Mutating an antibody Fv against FAM13B

The target was human protein FAM13B, with this sequence: IPLDELQQGGHPDNEVPFIVRHVVDYIEEHGGLEQQGLFQVNGNAETVEWLRQRYDSGEEVDLVKEADVPSAISLLRFFLQELPEPVIPGSLHIHLMQLSQDYNNEDEFGRKLRFLLQQLPPVNYSLLKFLCRFLANVASHHEEIWSANSLAAVFGPDVFHIYTDVEDMKEQEIVSRIMAGLLENYYEFF

The starting Fv, with each chain numbered sequentially, was: VH: QVQLVESGGGVVQPGRSLRLSCTASGFTFSSYGMHWVRQAPAKGLEWVATIWYDGSNKQYADSVKGRFTFSRDNSQDTLYLQLNSLRPEDTAVYYCARDQYEDWLEPYYFDYWGQGTMVTVSS VL: AIRMTQSPSSFSASTGDRVTITCRASQGISSYVAWYQQKSGKAPKFLIYAASTLQSGVPSRFSGSGSGTDFTLTINSLQSEDFATYYCQQYYDYPLTFGQGTRVEIT

Here is the predicted structure of the unmutated complex.
Amino acid sequence: IPLDELQQGGHPDNEVPFIVRHVVDYIEEHGGLEQQGLFQVNGNAETVEWLRQRYDSGEEVDLVKEADVPSAISLLRFFLQELPEPVIPGSLHIHLMQLSQDYNNEDEFGRKLRFLLQQLPPVNYSLLKFLCRFLANVASHHEEIWSANSLAAVFGPDVFHIYTDVEDMKEQEIVSRIMAGLLENYYEFF
Amino acid sequence: QVQLVESGGGVVQPGRSLRLSCTASGFTFSSYGMHWVRQAPAKGLEWVATIWYDGSNKQYADSVKGRFTFSRDNSQDTLYLQLNSLRPEDTAVYYCARDQYEDWLEPYYFDYWGQGTMVTVSS
Amino acid sequence: AIRMTQSPSSFSASTGDRVTITCRASQGISSYVAWYQQKSGKAPKFLIYAASTLQSGVPSRFSGSGSGTDFTLTINSLQSEDFATYYCQQYYDYPLTFGQGTRVEIT
Repeated sequence: IPLDELQQGGHPDNEVPFIVRHVVDYIEEHGGLEQQGLFQVNGNAETVEWLRQRYDSGEEVDLVKEADVPSAISLLRFFLQELPEPVIPGSLHIHLMQLSQDYNNEDEFGRKLRFLLQQLPPVNYSLLKFLCRFLANVASHHEEIWSANSLAAVFGPDVFHIYTDVEDMKEQEIVSRIMAGLLENYYEFF
Repeated sequence: QVQLVESGGGVVQPGRSLRLSCTASGFTFSSYGMHWVRQAPAKGLEWVATIWYDGSNKQYADSVKGRFTFSRDNSQDTLYLQLNSLRPEDTAVYYCARDQYEDWLEPYYFDYWGQGTMVTVSS
Repeated sequence: AIRMTQSPSSFSASTGDRVTITCRASQGISSYVAWYQQKSGKAPKFLIYAASTLQSGVPSRFSGSGSGTDFTLTINSLQSEDFATYYCQQYYDYPLTFGQGTRVEIT
């Protein structure tokens, strides 16, 4: 379901989809940020799919009773993966490759990245901002376990829908570099 | 060789509309972002609006947002600025200006300017 | 919006003088500053980008410097054609903003 359709309800601030907010709040409120291996364990596949279908149908979900942190994380990742269009739209991906020209110029890379974010539809921007705030928070609680780079490697593909590991690894590199930059410098970009 | 020529300025009453044009030559127009910058009499420069090379994205100064509309016709190498609900404070010379680079990700500085067209809003 | 403050607003100088114009940003903007010259009744002319890089065809007596918040334009040995108003402009972020201008007048 497209992101703009998930924003039904007319909230003036282009709020993130309820499933995303609900899942992230659960993870943050129930000790999820203190768990070692936070993103190393997949949730139970049947549980995750059942919860997803209930959110899609508009049913009330009690994550405290019905989920655990791995399931909540898996649900978040599947939500990002299943969007018809990625959070960073494919129409912008050509411009992503141009950023690789500035790997050695941190100021120019950051400036161009800031302008890329300004091209996002408001709903996509709000979701990216919310997700990056959550991931930056995770990195700050687990500095010895989860760096911005390692979180970027996990979530970058989901945000861009770029999953290829074939001979063209440069897309993977730029995706990880963008995501790590957003997490390390959250307040510069948002 | 690069040339930008503005037209469409004039004297109008408050609340009326004007349409400014800028015709480009001497470069590949469809490869460049373009801007409007204005200058009130005896005042400094004020950025007004930006349009991407393909017209797909536009940025406006807060003072004109909702009232001005920037567009381009790449088949005729021409820019348009529709000025609606004009106010006395919109009185200025309006310049069109070319962005330095084709890269839409880069912020803009203005390497070539037209001669300007004067818009006067008074009763 | 990033405010650009130029100083002085105007001053008088003679041919051969060294002239320095300053521009201060309300926040750090790295080196994303351009400079323009405008003669009375004419469109602005682009001089410098990236705080210090001269555009092709600009006389070498012009130079720019600065990073962060403080920037300068220097004219080394002022010529008669250099009497004009000078503007700095930031291109770090939207909205793109100019300083209020510095008018260089003949003594």

All structures were computed, and every effect reported here rests on a model's assessment of the interface rather than on a measurement.

Design 1 introduced heavy N57S, heavy W104V and light Y92D. The starting Fv, the first reference, could not be placed reliably on the target, so the old residues had no assignable contacts. With these mutations introduced, predicted affinity held steady at the same poor level. The placement remained uncertain, leaving no contacts to interpret, and the mutations were dropped.

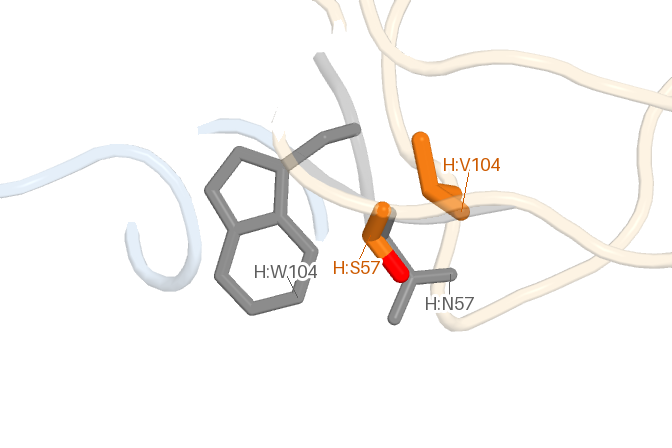
Heavy W104V and N57S, with the old binder overlaid on the new pose, old side chains gray, new ones orange, and no target residue (blue in close-ups) near enough to draw. Dashes in these pictures mark polar contacts in a single prediction; the text follows the consensus of the predictions, so the two can differ.

Design 2 made heavy L105I, heavy E106S and light D93S, again at positions whose contacts were unknown. In the prediction, this set seemed to help binding greatly, and it became the reference. The Fv now sat on a helical surface of the target. In CDR-H3, heavy Ile105 lay against target His95, Gln98, Leu99 and Lys112, while heavy Ser106 hydrogen-bonded to target Arg111 and touched Lys112 and Phe115. In CDR-L3, light Ser93 met target Arg114. Small, neutral serines may have been easier to bury than carboxylates, even beside basic residues, but no single mutation could be credited.

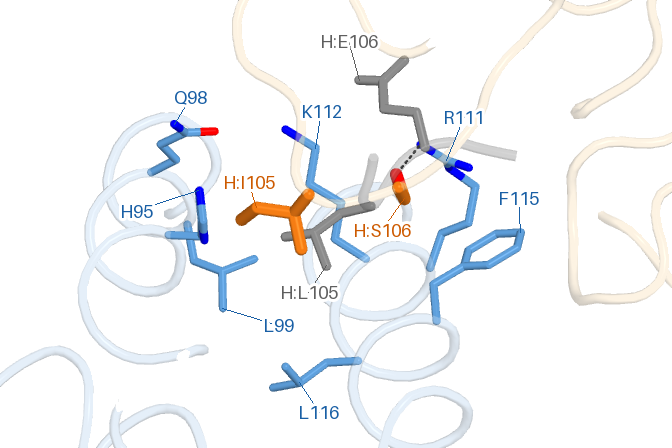
Heavy L105I and E106S with target His95, Gln98, Leu99, Arg111, Lys112, Phe115 and Leu116.

Design 3 paired heavy I105F with light Y94W. Heavy Ile105 had touched target His95, Gln98, Leu99 and Lys112, and light Tyr94 in CDR-L3 had touched target Phe115 and Gln118. For predicted binding, the pair was inconsequential, and the reference stood. Light Trp94 kept the tyrosine's contacts. Heavy Phe105 rested on target Lys112, Phe115 and Leu116, and heavy Trp104 gained target Leu99 and Lys112. However, heavy Gln59 and Ser106 lost hydrogen bonds, and heavy Glu102 approached the similarly charged target Glu108. Gains and losses may have cancelled.

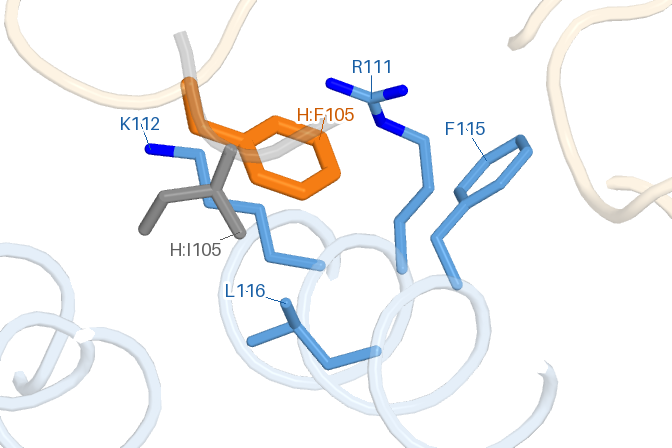
Heavy I105F, with the old binder overlaid on the new pose, beside target Arg111, Lys112, Phe115 and Leu116.

Design 4 combined heavy I105F with heavy D103N, also in CDR-H3. Heavy Asp103 had only grazed target Gln98, part of the patch under heavy Ile105. With both introduced, computed affinity fell sharply, and neither was kept. Heavy Asn103 found no lasting partner, heavy Phe105 reached only target Lys112 and Leu116, and light Tyr91 stopped packing against target Arg111. Losing a negative charge near this basic surface may have been costly, or the loop may have shifted.

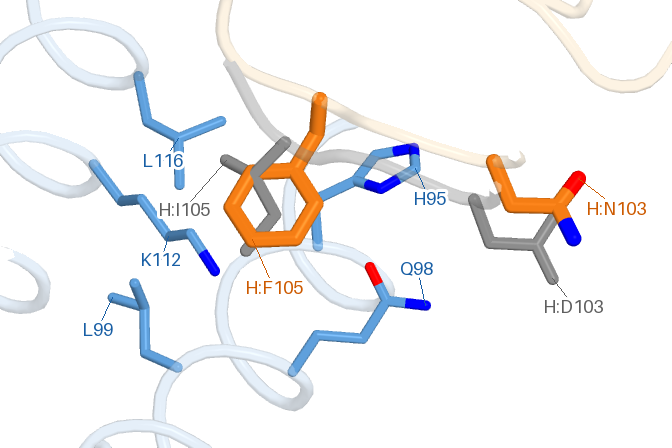
Heavy I105F and D103N with target His95, Gln98, Leu99, Lys112 and Leu116.

Design 5 joined the same heavy I105F to heavy G33A in CDR-H1, where the glycine had made no stable contact. The pair seemed to help modelled binding and became the reference. Heavy Ala33 did not engage the target. Heavy Phe105 covered target Lys112, Phe115 and Leu116, and heavy Trp104 gained target Leu99, Lys112 and Leu116, although heavy Ser106 lost its contacts. Adjacent aromatic rings plausibly suited this largely hydrophobic patch. Still, I105F had now appeared in three different outcomes, so its accompanying mutations evidently mattered.

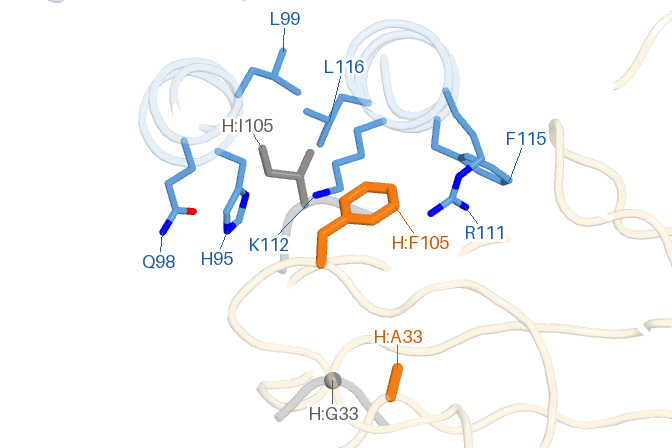
Heavy I105F and G33A with target His95, Gln98, Leu99, Arg111, Lys112, Phe115 and Leu116.

Design 6 made heavy A33G and S106A, at positions that no longer or never touched the target steadily. For computed binding, these mutations mattered little, and design 5 remained the reference. Neither new residue engaged the target, suggesting that the serine hydroxyl was dispensable in this arrangement of the loop.

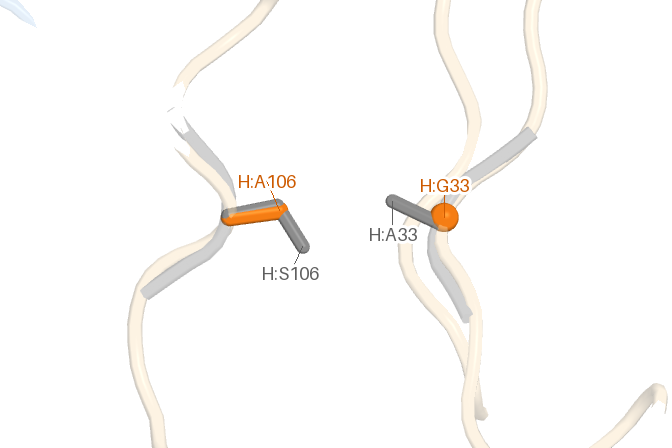
Heavy S106A and A33G, with no target residue near enough to draw.

Design 7 coupled heavy A33G with heavy W104Y. The tryptophan had spanned target His95, Gln98, Leu99, Lys112 and Leu116. With these changes, predicted affinity held about steady, and the reference was retained. Heavy Tyr104 touched target Gln98, Gln101 and Lys112, and hydrogen-bonded to target Asp102 and the Gln98 backbone. Heavy Tyr108 also gained a hydrogen bond to target Glu108. New polar contacts may have compensated for the lost packing against the leucines.

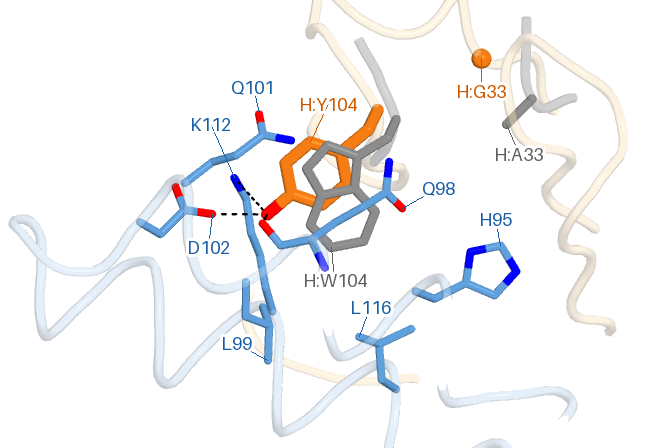
Heavy W104Y and A33G with target His95, Gln98, Leu99, Gln101, Asp102, Lys112 and Leu116.

Design 8 made heavy F105W and light S93L. The phenylalanine had covered target Lys112, Phe115 and Leu116, and the serine had touched target Arg114. The pair seemed to hurt predicted binding severely and was discarded. The Fv could no longer be placed with confidence. Both mutations added bulk at contact positions, so crowding was a plausible cause, though either could have been responsible.

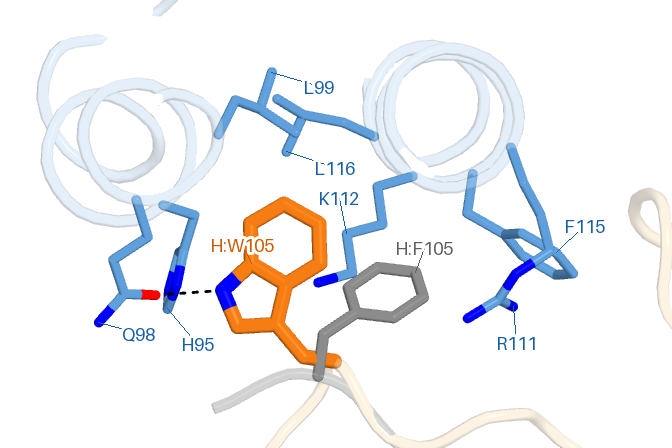
Heavy F105W with target His95, Gln98, Leu99, Arg111, Lys112, Phe115 and Leu116.

Design 9 combined heavy A33G with heavy N57T in CDR-H2, where the asparagine had leaned on target Gln119. For modelled binding, the combination was very harmful, and the reference stood. Heavy Thr57 still touched target Gln119, while heavy Trp104 lost target Leu99. The branched threonine may have fitted less well, but these modest contact changes did not explain so large a drop.

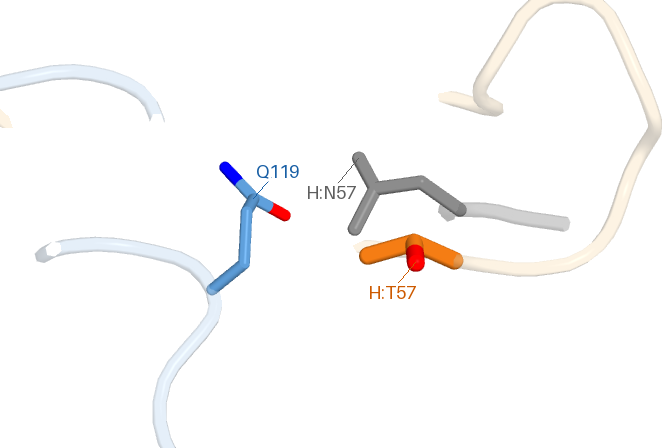
Heavy N57T with target Gln119.

Design 10 combined heavy A33G with heavy Y53H in CDR-H2. Neither old residue had a stable partner on the target. With the pair introduced, predicted affinity rose, and this design became the reference. The new residues made no lasting contacts either, but those of CDR-H3 changed. Heavy Glu102 formed a salt bridge with target Lys112, heavy Tyr108 hydrogen-bonded to target Glu108, and heavy Pro107 replaced that tyrosine against target Phe115. The benefit was probably indirect, arising from how neighbouring loops supported CDR-H3.

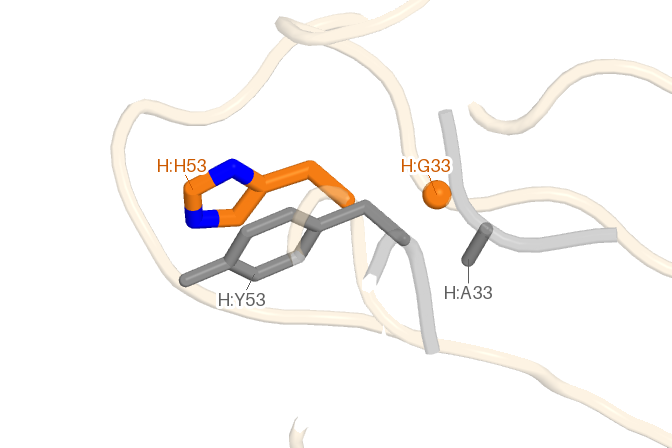
Heavy A33G and Y53H, with no target residue near enough to draw.

Design 11 made heavy H53Y and W104F. The histidine had no steady contact, whereas the tryptophan had still stretched across target His95, Gln98, Leu99, Lys112 and Leu116. These mutations seemed to hurt computed binding badly and were dropped. No reliable placement emerged. Phenylalanine offers neither tryptophan's breadth nor tyrosine's hydroxyl, which might explain the contrast with design 7, although it was not tested alone.

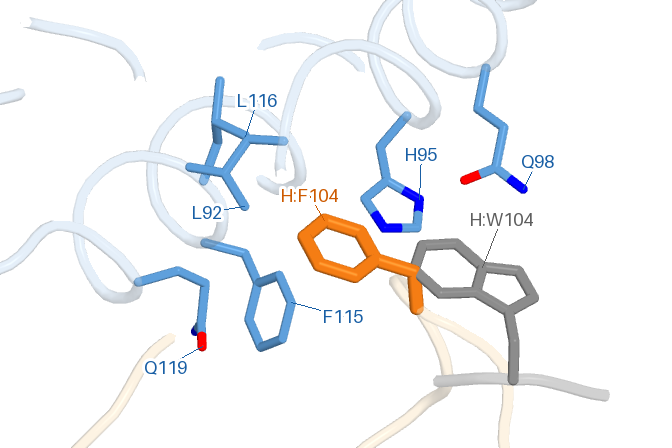
Heavy W104F, with the old binder overlaid on the new pose, beside target Leu92, His95, Gln98, Phe115, Leu116 and Gln119.

Design 12 paired heavy H53Y with light S31N in CDR-L1, both at positions without stable contacts. For predicted binding, the pair made little difference, and design 10 remained the reference. Neither new residue engaged the target. Light Ser30 lost its hydrogen bond to target Asp107, and light Tyr32 stopped packing there, suggesting that these contacts were not essential.

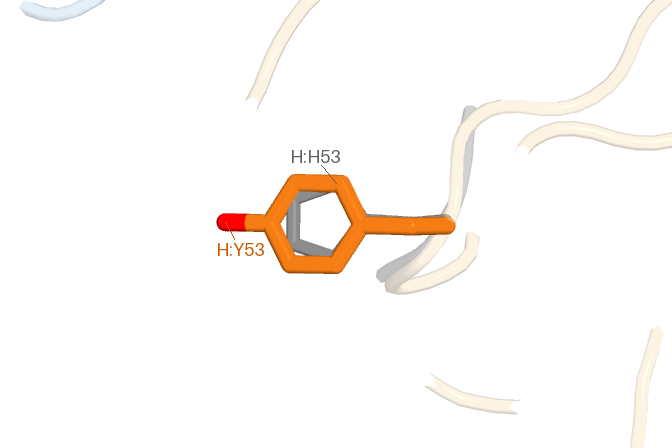
Heavy H53Y, with no target residue near enough to draw.

Design 13 joined heavy H53Y to heavy E102P, replacing the glutamate that had paired with target Lys112. With both introduced, modelled affinity stayed about level, and the reference was unchanged. Heavy Pro102 made no lasting contact, but heavy Asp103 took over the salt bridge. That substitute charge may have cushioned the change, even as heavy Trp104 lost target Leu116.

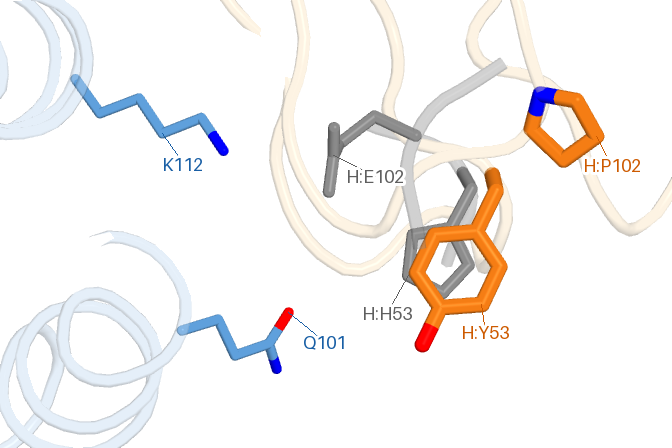
Heavy E102P and H53Y with target Gln101 and Lys112.

Design 14 combined heavy H53Y with heavy Y101F in CDR-H3. Neither old residue had steadily touched the target. The pair seemed to hurt predicted binding and was not kept. The new residues also lacked contacts, but heavy Glu102 lost its salt bridge and approached the acidic target Glu108. Heavy Pro107 left target Phe115, and heavy Tyr108 lost its hydrogen bond to target Glu108. Gains by heavy Trp52 and Gln59 apparently did not compensate. The heavy Tyr101 hydroxyl may have helped position the loop.

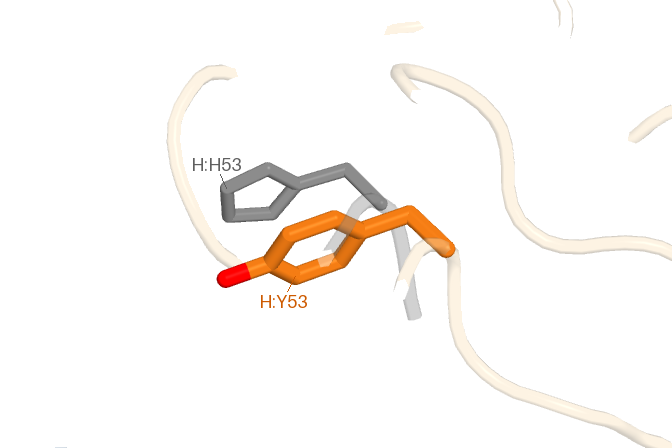
Heavy H53Y, with no target residue close enough to show.

Design 10 was the best overall, with far better predicted binding than the start. It carried heavy Y53H, L105F and E106S, and light D93S, with heavy position 33 back at glycine.

Its sequence was: VH: QVQLVESGGGVVQPGRSLRLSCTASGFTFSSYGMHWVRQAPAKGLEWVATIWHDGSNKQYADSVKGRFTFSRDNSQDTLYLQLNSLRPEDTAVYYCARDQYEDWFSPYYFDYWGQGTMVTVSS VL: AIRMTQSPSSFSASTGDRVTITCRASQGISSYVAWYQQKSGKAPKFLIYAASTLQSGVPSRFSGSGSGTDFTLTINSLQSEDFATYYCQQYYSYPLTFGQGTRVEIT

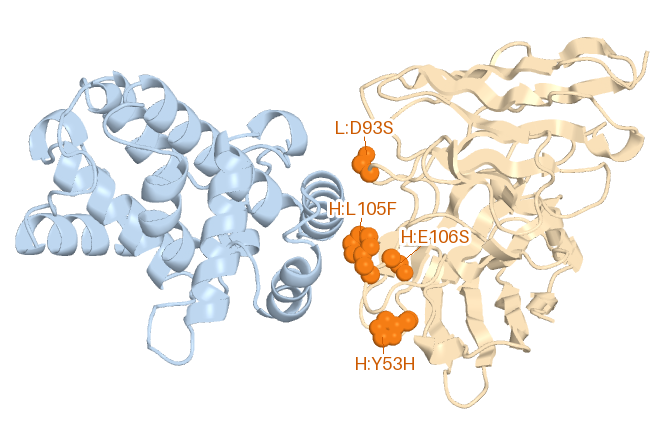
The whole final complex, with the target pale blue, the binder pale orange, and side chains that differ from the start as orange spheres.

The predictions favored an aromatic CDR-H3 over the helical patch around target Leu99, Lys112, Phe115 and Leu116. Heavy position 104 suited a broad tryptophan or a hydrogen-bonding tyrosine, and heavy position 105 suited phenylalanine. Around them, the favored arrangement had an acid at heavy 102 or 103 for target Lys112, heavy Tyr108 bonded to target Glu108, and heavy Asn57 bonded to target Gln119. Small, neutral residues fitted heavy 106 and light 93. Light Tyr32, Tyr91, Tyr92 and Tyr94 supplied packing and hydrogen bonds along target Asp107, Arg111, Arg114, Phe115 and Gln118.

The predictions disfavored designs that added bulk at heavy 105 and light 93 together, and those containing heavy W104F, D103N, N57T or Y101F. Because every mutation came with another, these preferences remained inferences. They also suggested that residues with no target contact could matter, probably by shaping the loops that carried the interface.